The target is a MarR-type helix-turn-helix protein from Bacillota, a member of a family of bacterial DNA-binding regulators. Its site is a mostly helical surface where hydrophobic side chains and exposed glycines lie among lysines and an arginine.

Target sequence: MDNSNLKFQGAEAISMFCRLNINAKRNLPVRPGEMGLLILIVKNENHITPVMAADFFKVSKPMIATMVKSLLKQGYIKKIPSKEDKRSFIISPEEKAVELVNSTYAEYIRLIELLLKGMGEKKYIKFINLMEEANEILMEGKN

The starting binder is a 69-residue minibinder that meets the site with two helices: SSSSSNEIVKSMLSEMQKQLYERIIEIAKNSNLSKEEIKKLIEEVEDFIMYNGALLLLVLSERKKKKKK

The two are predicted to dock like this:
């Protein structure tokens, strides 16, 4: 049994798993980062400014500004003047953004349910435990 | 409710961003990528991290709702 063959099999399996999850996101009507911004806005009850979003995601303010411009154009959000800082605005979601966030969560959970049903509870639990062990190994290796 | 989940996700995003930028700098040093190509790579990876970080926020928020009931 060749360790090189096992390494290639592992690389192929991990690559395919990642690709299948990315392909599930191909039908998003917005860019992945824009979807992330919408989730933050919806889950924080309309209290998010561009500065707060940039801080939360650790990305530049120009990047957030570009996403806000795109989402405004597509009708997912609106700007509400901030009472606390007149130079800023609150990013407020339109109903279609709330609906998109809810359906995105439902699709994510549906994928988890597919794995649970397909593998069965015993195999699924073993799979998750091995994934957690792998994550710990990879996290320790980076430190 | 959402404050605790926000802090967990922010902490994980901060760690991921730090390691990501270190890898991008390493790649840039070892290749002939243009400034524009490096900028595009950073934006694509930040897109990915933002979406996956936000998905974790969704999961944590929904778990917290279930515990309350």
């Amino acid at each position: 049994m060749d360790n090189s063959n096992l390494k290639f099999q592992g690389a192929e399996a991990i690559s395919m798993f990642c690709r299948l999850n990315i392909n599930a996101k191909r039908n998003l009507p917005v860019r992945p980062g824009e979807m992330g911004l919408l989730i933050l806005i919806v889950k924080n009850e309309n209290h998010i400014t561009p500065v707060m979003a940039a801080d939360f995601f650790k990305v530049s303010k120009p990047m957030i500004a570009t996403m806000v411009k795109s989402l405004l154009k597509q009708g997912y959000i609106k700007k509400i003047p901030s009472k606390e800082d007149k130079r800023s605005f609150i990013i407020s979601p339109e109903e279609k953004a709330v609906e998109l966030v809810n359906s995105t969560y439902a699709e994510y959970i549906r994928l988890i349910e597919l794995l649970l049903k397909g593998m069965g509870e015993k195999k699924y639990i073993k799979f998750i435990n091995l994934m957690e062990e792998a994550n710990e190994i990879l996290m320790e290796g980076k430190n | 409710s959402s404050s605790s989940s926000n802090e967990i996700v922010k902490s994980m995003l901060s760690e991921m961003q730090k390691q990501l930028y270190e890898r991008i700098i390493e790649i840039a040093k070892n290749s002939n990528l243009s400034k524009e190509e490096i900028k595009k790579l950073i934006e694509e990876v930040e897109d990915f991290i933002m979406y996956n970080g936000a998905l974790l926020l969704l999961v944590l928020s929904e778990r917290k709702k279930k515990k309350k009931k």

Every structure and outcome here is a model's prediction, plausible but never measured. Each design edits the binder and is compared with the reference, the best design up to that point.

## E62L

What happens when a charged contact turns hydrophobic? Glu62, on the binder's second helix, forms a salt bridge with target Lys43 and rests against target Tyr105. With E62L, the design is expected to be a weaker binder. Leucine keeps the tyrosine contact but cannot pair with the lysine, which probably explains the drop. Binder Leu57 also loses touch with target Leu40.

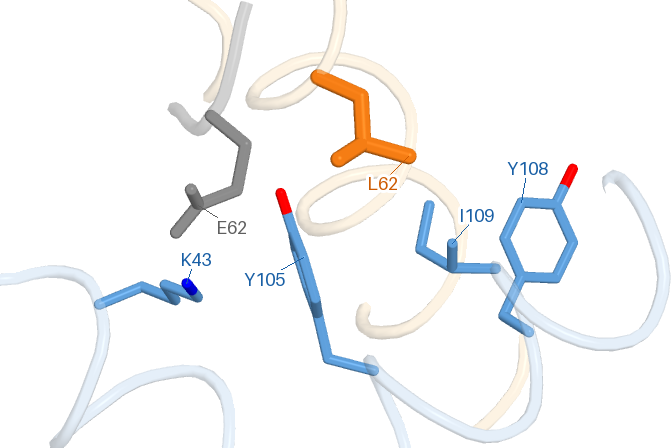
E62L beside target Lys43 and Tyr105, with the old side chain gray, the new one orange and target residues blue. In every panel, a dashed line is a polar contact in that particular model; a bond that most other predictions lack is treated as absent in the text.

## N6Y+Q17L+I42T+L58Y

How do edits across both helices fare? Binder Asn6 hydrogen-bonds to target Asn44, and binder Gln17 to the backbone of target Phe57. Binder Leu58 lies against target Ile39, Lys43 and Tyr105, while Ile42 has no lasting partner. A much weaker binder is expected, so the set is dropped. The model cannot place this design reliably, and no single edit can be blamed.

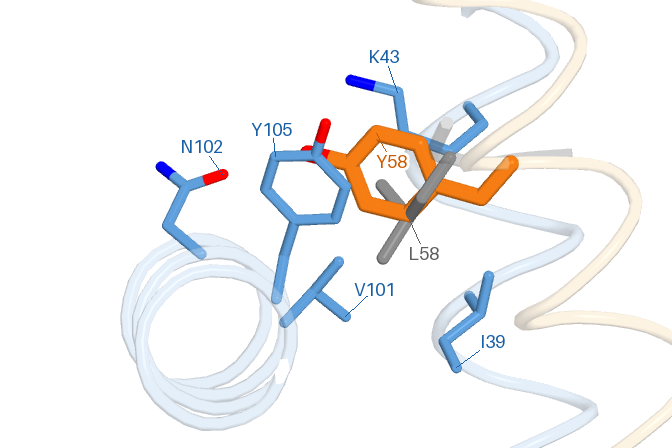
L58Y among target Ile39, Lys43, Val101, Asn102 and Tyr105.

## A54R

Can arginine take an alanine's place? Binder Ala54, on the second helix, sits against target Gly36, Ile39 and Phe57. A54R is expected to make a far weaker binder, with no dependable bound arrangement. An alanine facing a glycine lets helices approach closely, so a long, charged side chain probably has nowhere to go.

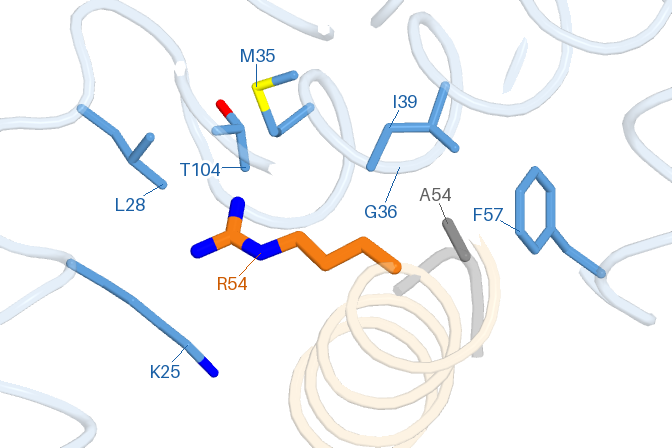
A54R overlaid on the reference's pose, near target Gly36, Ile39 and Phe57.

## L57H

What does a polar ring do one turn further along? Binder Leu57 touches target Leu40. The L57H design is expected to be a weaker binder, and its placement is uncertain. Histidine may suit this hydrophobic neighbor less well than leucine does.

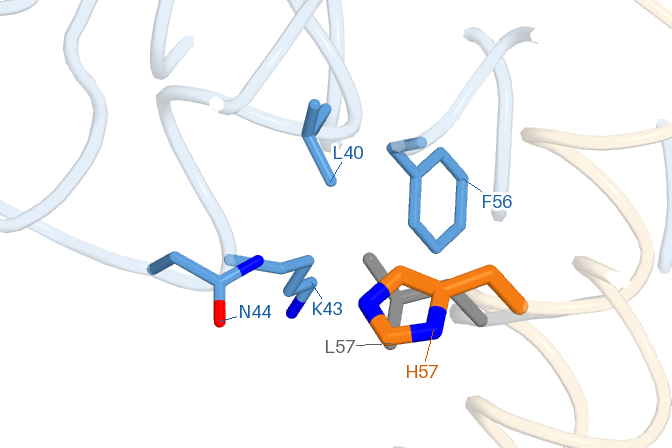
L57H near target Leu40, Lys43, Asn44 and Phe56.

## E15V+Q17N+E46D+V59P

What about shorter side chains and a proline? Besides its backbone bond, binder Gln17 touches target Lys58. Binder Glu46 lies on target Val59 and Met63, the binder's own Val59 meets target Tyr108, and Glu15 has no regular contact. This combination is expected to be a weaker binder. Most contacts survive, and binder Leu57 gains target Phe56, but Asn17 no longer reaches the lysine. Proline may also strain the second helix, though the edits cannot be separated.

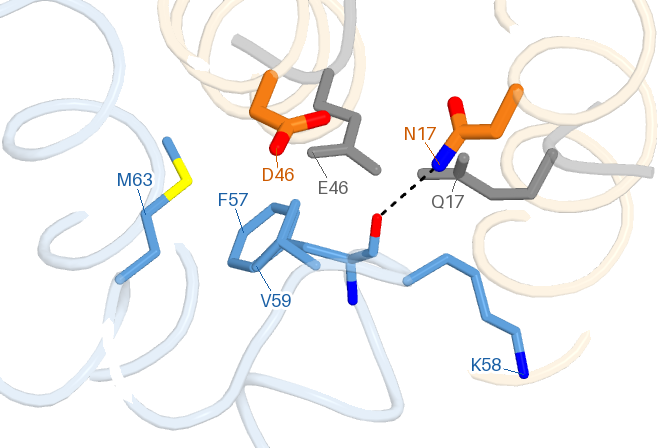
Q17N and E46D with target Phe57, Lys58, Val59 and Met63.

## E43V+D47E+A54E+L57G

How does reworking the second helix turn out? Binder Glu43 grazes target Met63, and binder Asp47 bonds to target Arg31 and the Gly33 backbone. Binder Ala54 and Leu57 make the nonpolar contacts already described. Together, the edits are expected to give a much weaker binder, for which no convincing pose emerges. Charge and bulk at position 54 are again suspect, though glycine at 57 could also loosen the helix.

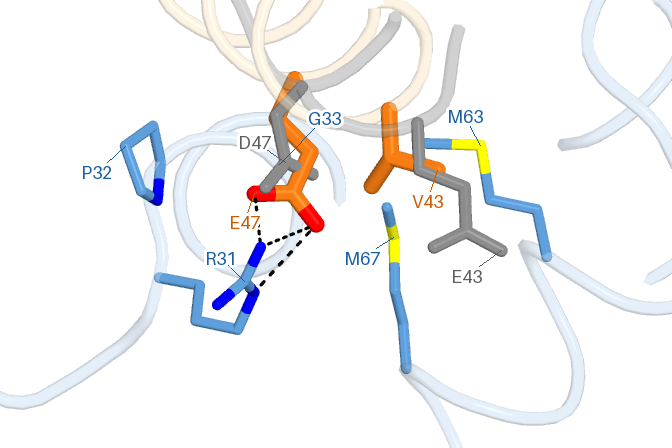
D47E and E43V near target Arg31, Gly33 and Met63.

## V9W+K10L+Q17L+A54W

What comes of a more hydrophobic face? Binder Val9 and Lys10 both touch target Phe56, and Lys10 pairs with target Asp55. Binder Gln17 bonds to the target backbone, while Ala54 faces target Gly36. The result is expected to be a far weaker binder, with no trustworthy placement. Tryptophan plausibly overfills the space at 54, but the edits also remove a salt bridge and a hydrogen bond.

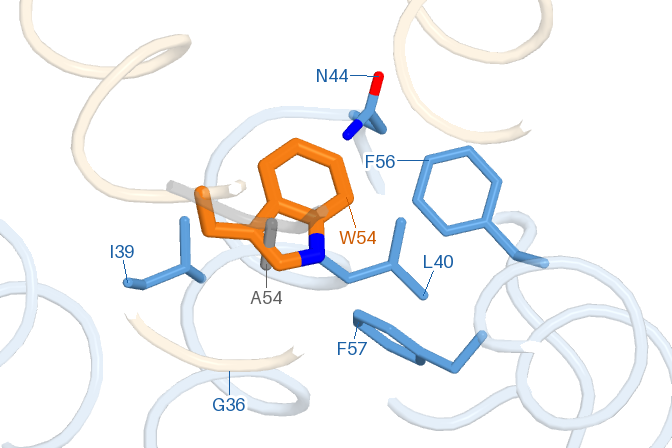
A54W beside target Gly36, Ile39, Leu40 and Phe57.

## E46L

How does leucine compare with glutamate beside nonpolar neighbors? Binder Glu46 rests on target Val59 and Met63 without a salt bridge. E46L is expected to be about as strong a binder as the reference, which stays. Leucine touches the same residues, so extra hydrophobicity seems to add little here.

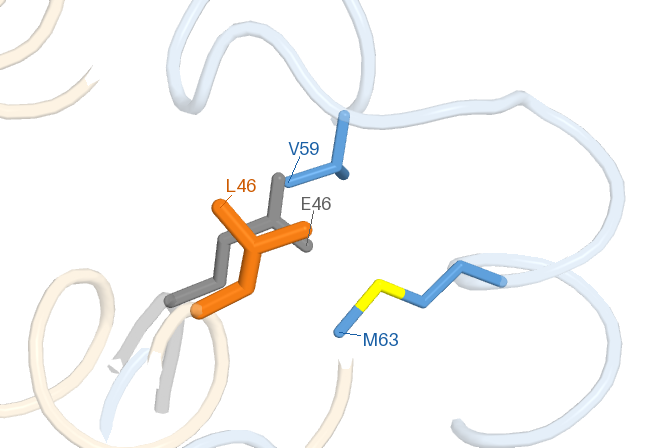
E46L with target Val59 and Met63.

## L13I+M50W

Do the shapes of hydrophobic side chains matter? Binder Leu13 leans on target Phe56 and Phe57, and binder Met50 fits among target Gly33, Phe57, Val59 and Met67. Here a weaker binder is expected, and the model settles on no clear pose. A rigid tryptophan may not fit where flexible methionine does, although isoleucine's different branching could contribute.

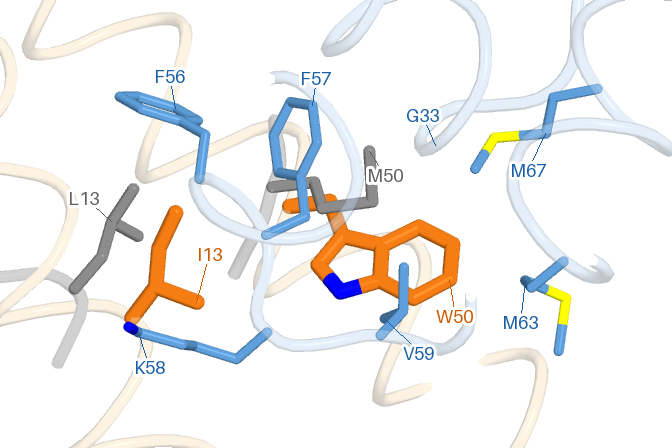
M50W and L13I near target Gly33, Phe56, Phe57 and Met67.

## E46Q

What if position 46 keeps its shape but loses its charge? The binder's glutamate still lies on target Val59 and Met63. E46Q is expected to be a stronger binder and becomes the reference. Glutamine has the same partners, so contacts do not explain the gain. Since leucine made no difference, the spot may prefer a side chain that is uncharged yet polar.

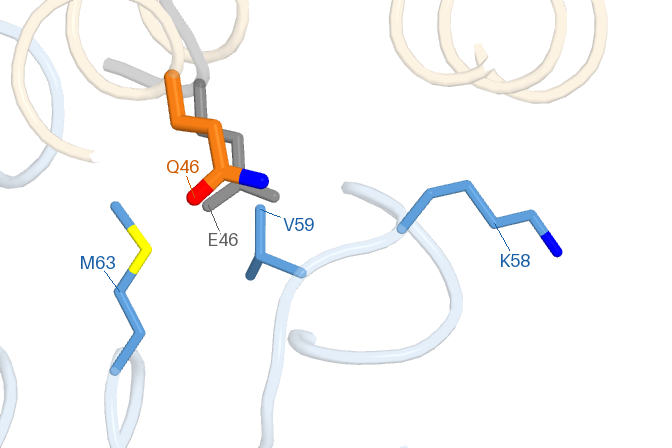
E46Q beside target Lys58, Val59 and Met63.

## K10A+L58F

What follows from trimming one residue and enlarging another? Binder Lys10 pairs with target Asp55 but also sits near the like charge of target Lys58. Binder Leu58 contacts target Ile39, Lys43, Val101 and Tyr105. The pair of edits is expected to yield a weaker binder. Phenylalanine keeps leucine's partners, and binder Tyr51 and Leu55 gain target Ile39. However, the salt bridge disappears, as do the contacts of binder Asn6 and Leu57. A looser first helix may be responsible.

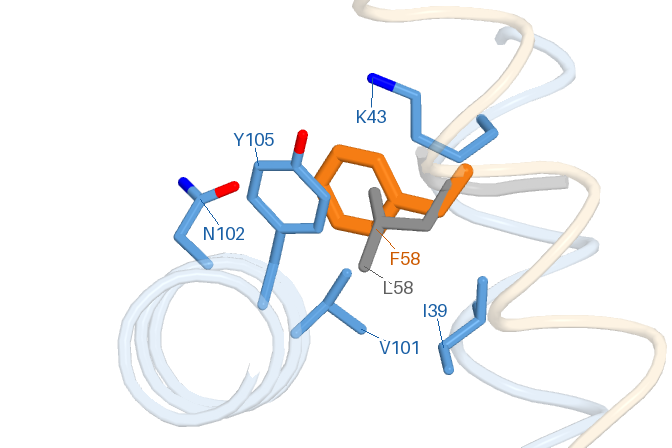
L58F among target Ile39, Lys43, Val101 and Tyr105.

## N6Y+D47E+L55M+L58Y

What do longer side chains do across the interface? Binder Asn6 meets target Asn44 and Phe56, and binder Asp47 pairs with target Arg31. Binder Leu55 only brushes target Ile39 and Thr104, while Leu58 sits beside target Val101 and Tyr105. This design is expected to be a stronger binder, and all four edits carry forward.

Tyr6 trades its hydrogen bond for packing against the same neighbors. Glu47 keeps the salt bridge, bonds to the target's Gly33 backbone and reaches target Pro32 and Met67. Met55 extends to target Tyr105 and Tyr108, and Tyr58 adds a hydrogen bond to target Asn102, though binder Leu57 loses target Leu40. Greater reach probably helps, but no edit earns individual credit. Three of them appeared in earlier, poorer combinations, so a losing set can contain acceptable edits.

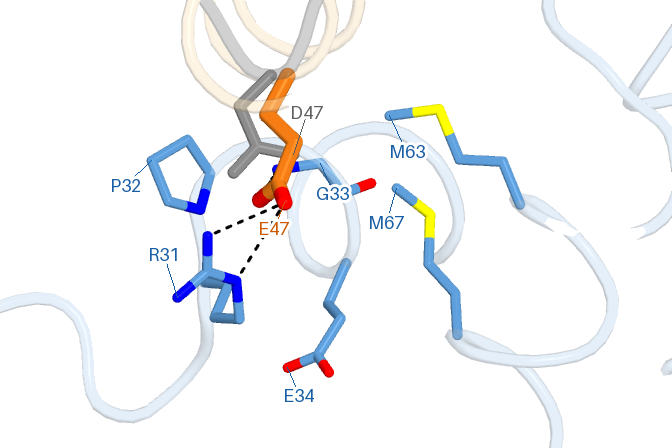
D47E with target Arg31, Pro32, Gly33 and Met67.

## E43Q+N52L

How much do two peripheral polar residues matter? Binder Glu43 hardly reaches target Met63, and binder Asn52 hydrogen-bonds to target Lys25. The design is expected to be an equally strong binder, so the reference stands. Gln43 settles against the methionine while Leu52 loses its partner. These effects may cancel, or both may be small.

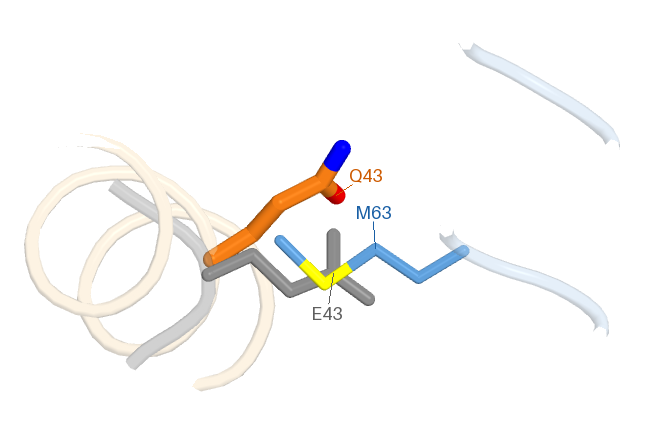
E43Q next to target Met63.

## L13Y+E47F+M50A+A54G

Can bulk be redistributed within the core? Binder Leu13, Met50 and Ala54 all touch target Phe57, and binder Glu47 pairs with target Arg31. The outcome is expected to be a much weaker binder, with no reliable docked structure. Phenylalanine cannot form the salt bridge, and shrinking positions 50 and 54 probably leaves gaps, but their separate costs are unknown.

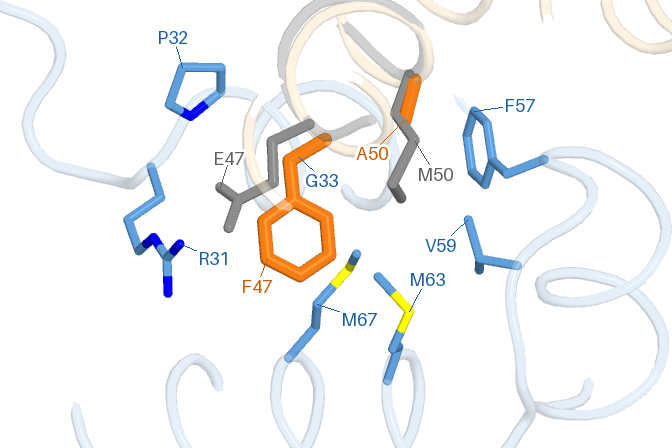
E47F and M50A near target Arg31, Gly33, Phe57 and Met67.

## L20A+F48E

What happens when two large hydrophobic residues go? Binder Leu20 makes no persistent target contact, and binder Phe48 touches target Pro32. A stronger binder is expected, and this design takes over as the reference. Glu48 keeps the proline contact and forms a salt bridge with target Lys25, while binder Leu57 picks up target Phe56. The new charge pair is the likeliest reason, although Ala20, still away from the target, could act through the binder's fold.

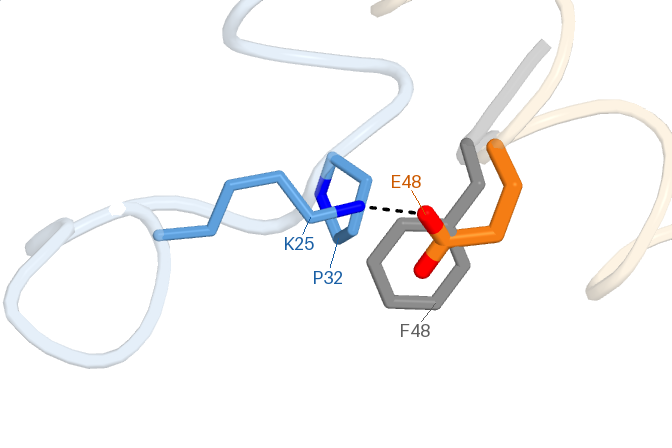
F48E beside target Lys25 and Pro32.

## S2D+Y6L+Q17R+Y58W

How does the interface respond to new charges and different rings? Binder Ser2 skims target Glu45, and binder Tyr6 covers target Asn44 and Phe56. Binder Gln17 and Tyr58 hydrogen-bond to the target's Phe57 backbone and Asn102, respectively. The design is expected to be a far weaker binder.

Asp2 and Leu6 make no lasting contact, and Arg17 only grazes target Phe57. Binder Val9 leaves target Phe56, and Lys10 loses its salt bridge. Trp58 keeps the packing but lacks the hydrogen bond. Much of the first helix's grip is gone, perhaps partly because the new charges face like charges on the target.

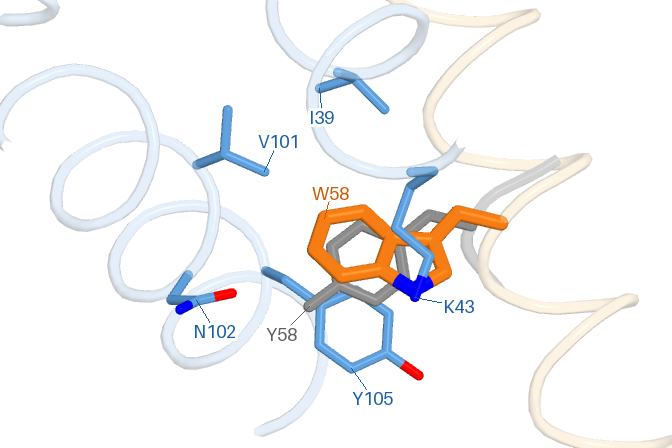
Y58W among target Ile39, Lys43, Val101, Asn102 and Tyr105.

## Q17L

What does this edit do alone? Binder Gln17 bonds to the target's Phe57 backbone and lies against target Lys58. Q17L is expected to be neither a stronger nor a weaker binder, and it is not kept. Leucine retains the lysine contact without the hydrogen bond, and binder Glu43 slips off target Met63. The bond appears dispensable here, suggesting that other edits drove the earlier losses involving Q17L.

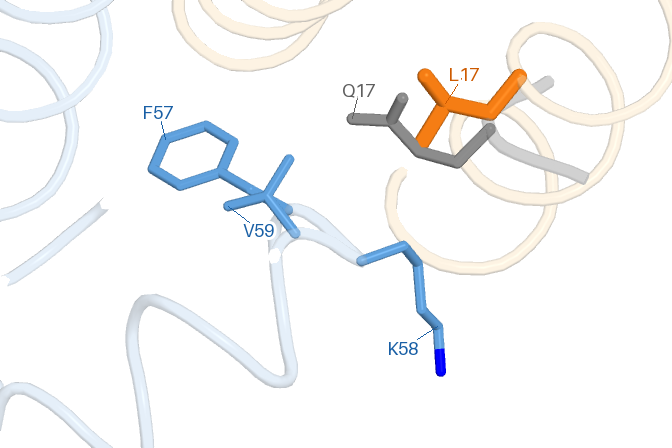
Q17L near target Phe57, Lys58 and Val59.

## What the target wants

The best design carries N6Y+L20A+E46Q+D47E+F48E+L55M+L58Y. It has a confidently modelled interface and is expected to be a much stronger binder than the start.

Its sequence is: SSSSSYEIVKSMLSEMQKQAYERIIEIAKNSNLSKEEIKKLIEEVQEEIMYNGAMLLYVLSERKKKKKK

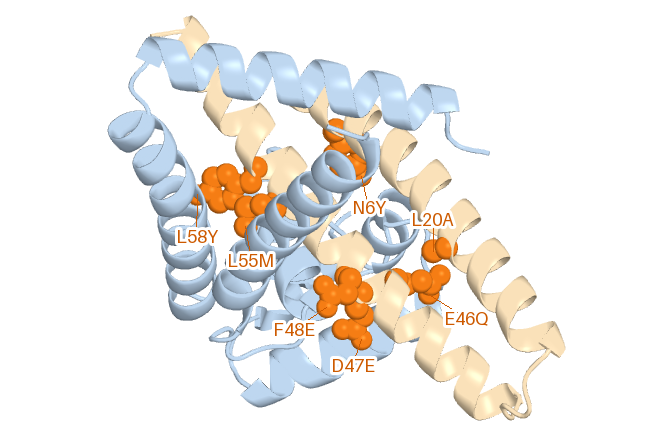
The whole final complex, with the target pale blue, the binder pale orange and side chains changed from the start as orange spheres.

The predictions favor a close-fitting, nonpolar center on the binder's second helix: small Ala54 opposite target Gly36, flexible Met50 against target Phe57 and Met67, and Leu57 nearby. Binder Met55 and Tyr58 extend this surface toward target Tyr105, though they were only adopted as part of a group. On the first helix, binder Tyr6, Val9 and Leu13 gather around target Phe56.

Around that center, the predictions favor complementary charges. Binder Glu47, Glu48 and Glu62 pair with target Arg31, Lys25 and Lys43, respectively, and binder Lys10 pairs with target Asp55. Binder position 46 does best with neutral, polar glutamine, while 17 accepts glutamine or leucine.

The modelled results argue most strongly against replacing binder Ala54, since every design that did so fared far worse. They also discourage resizing Met50, putting histidine at 57, and giving up a salt bridge for a hydrophobic side chain.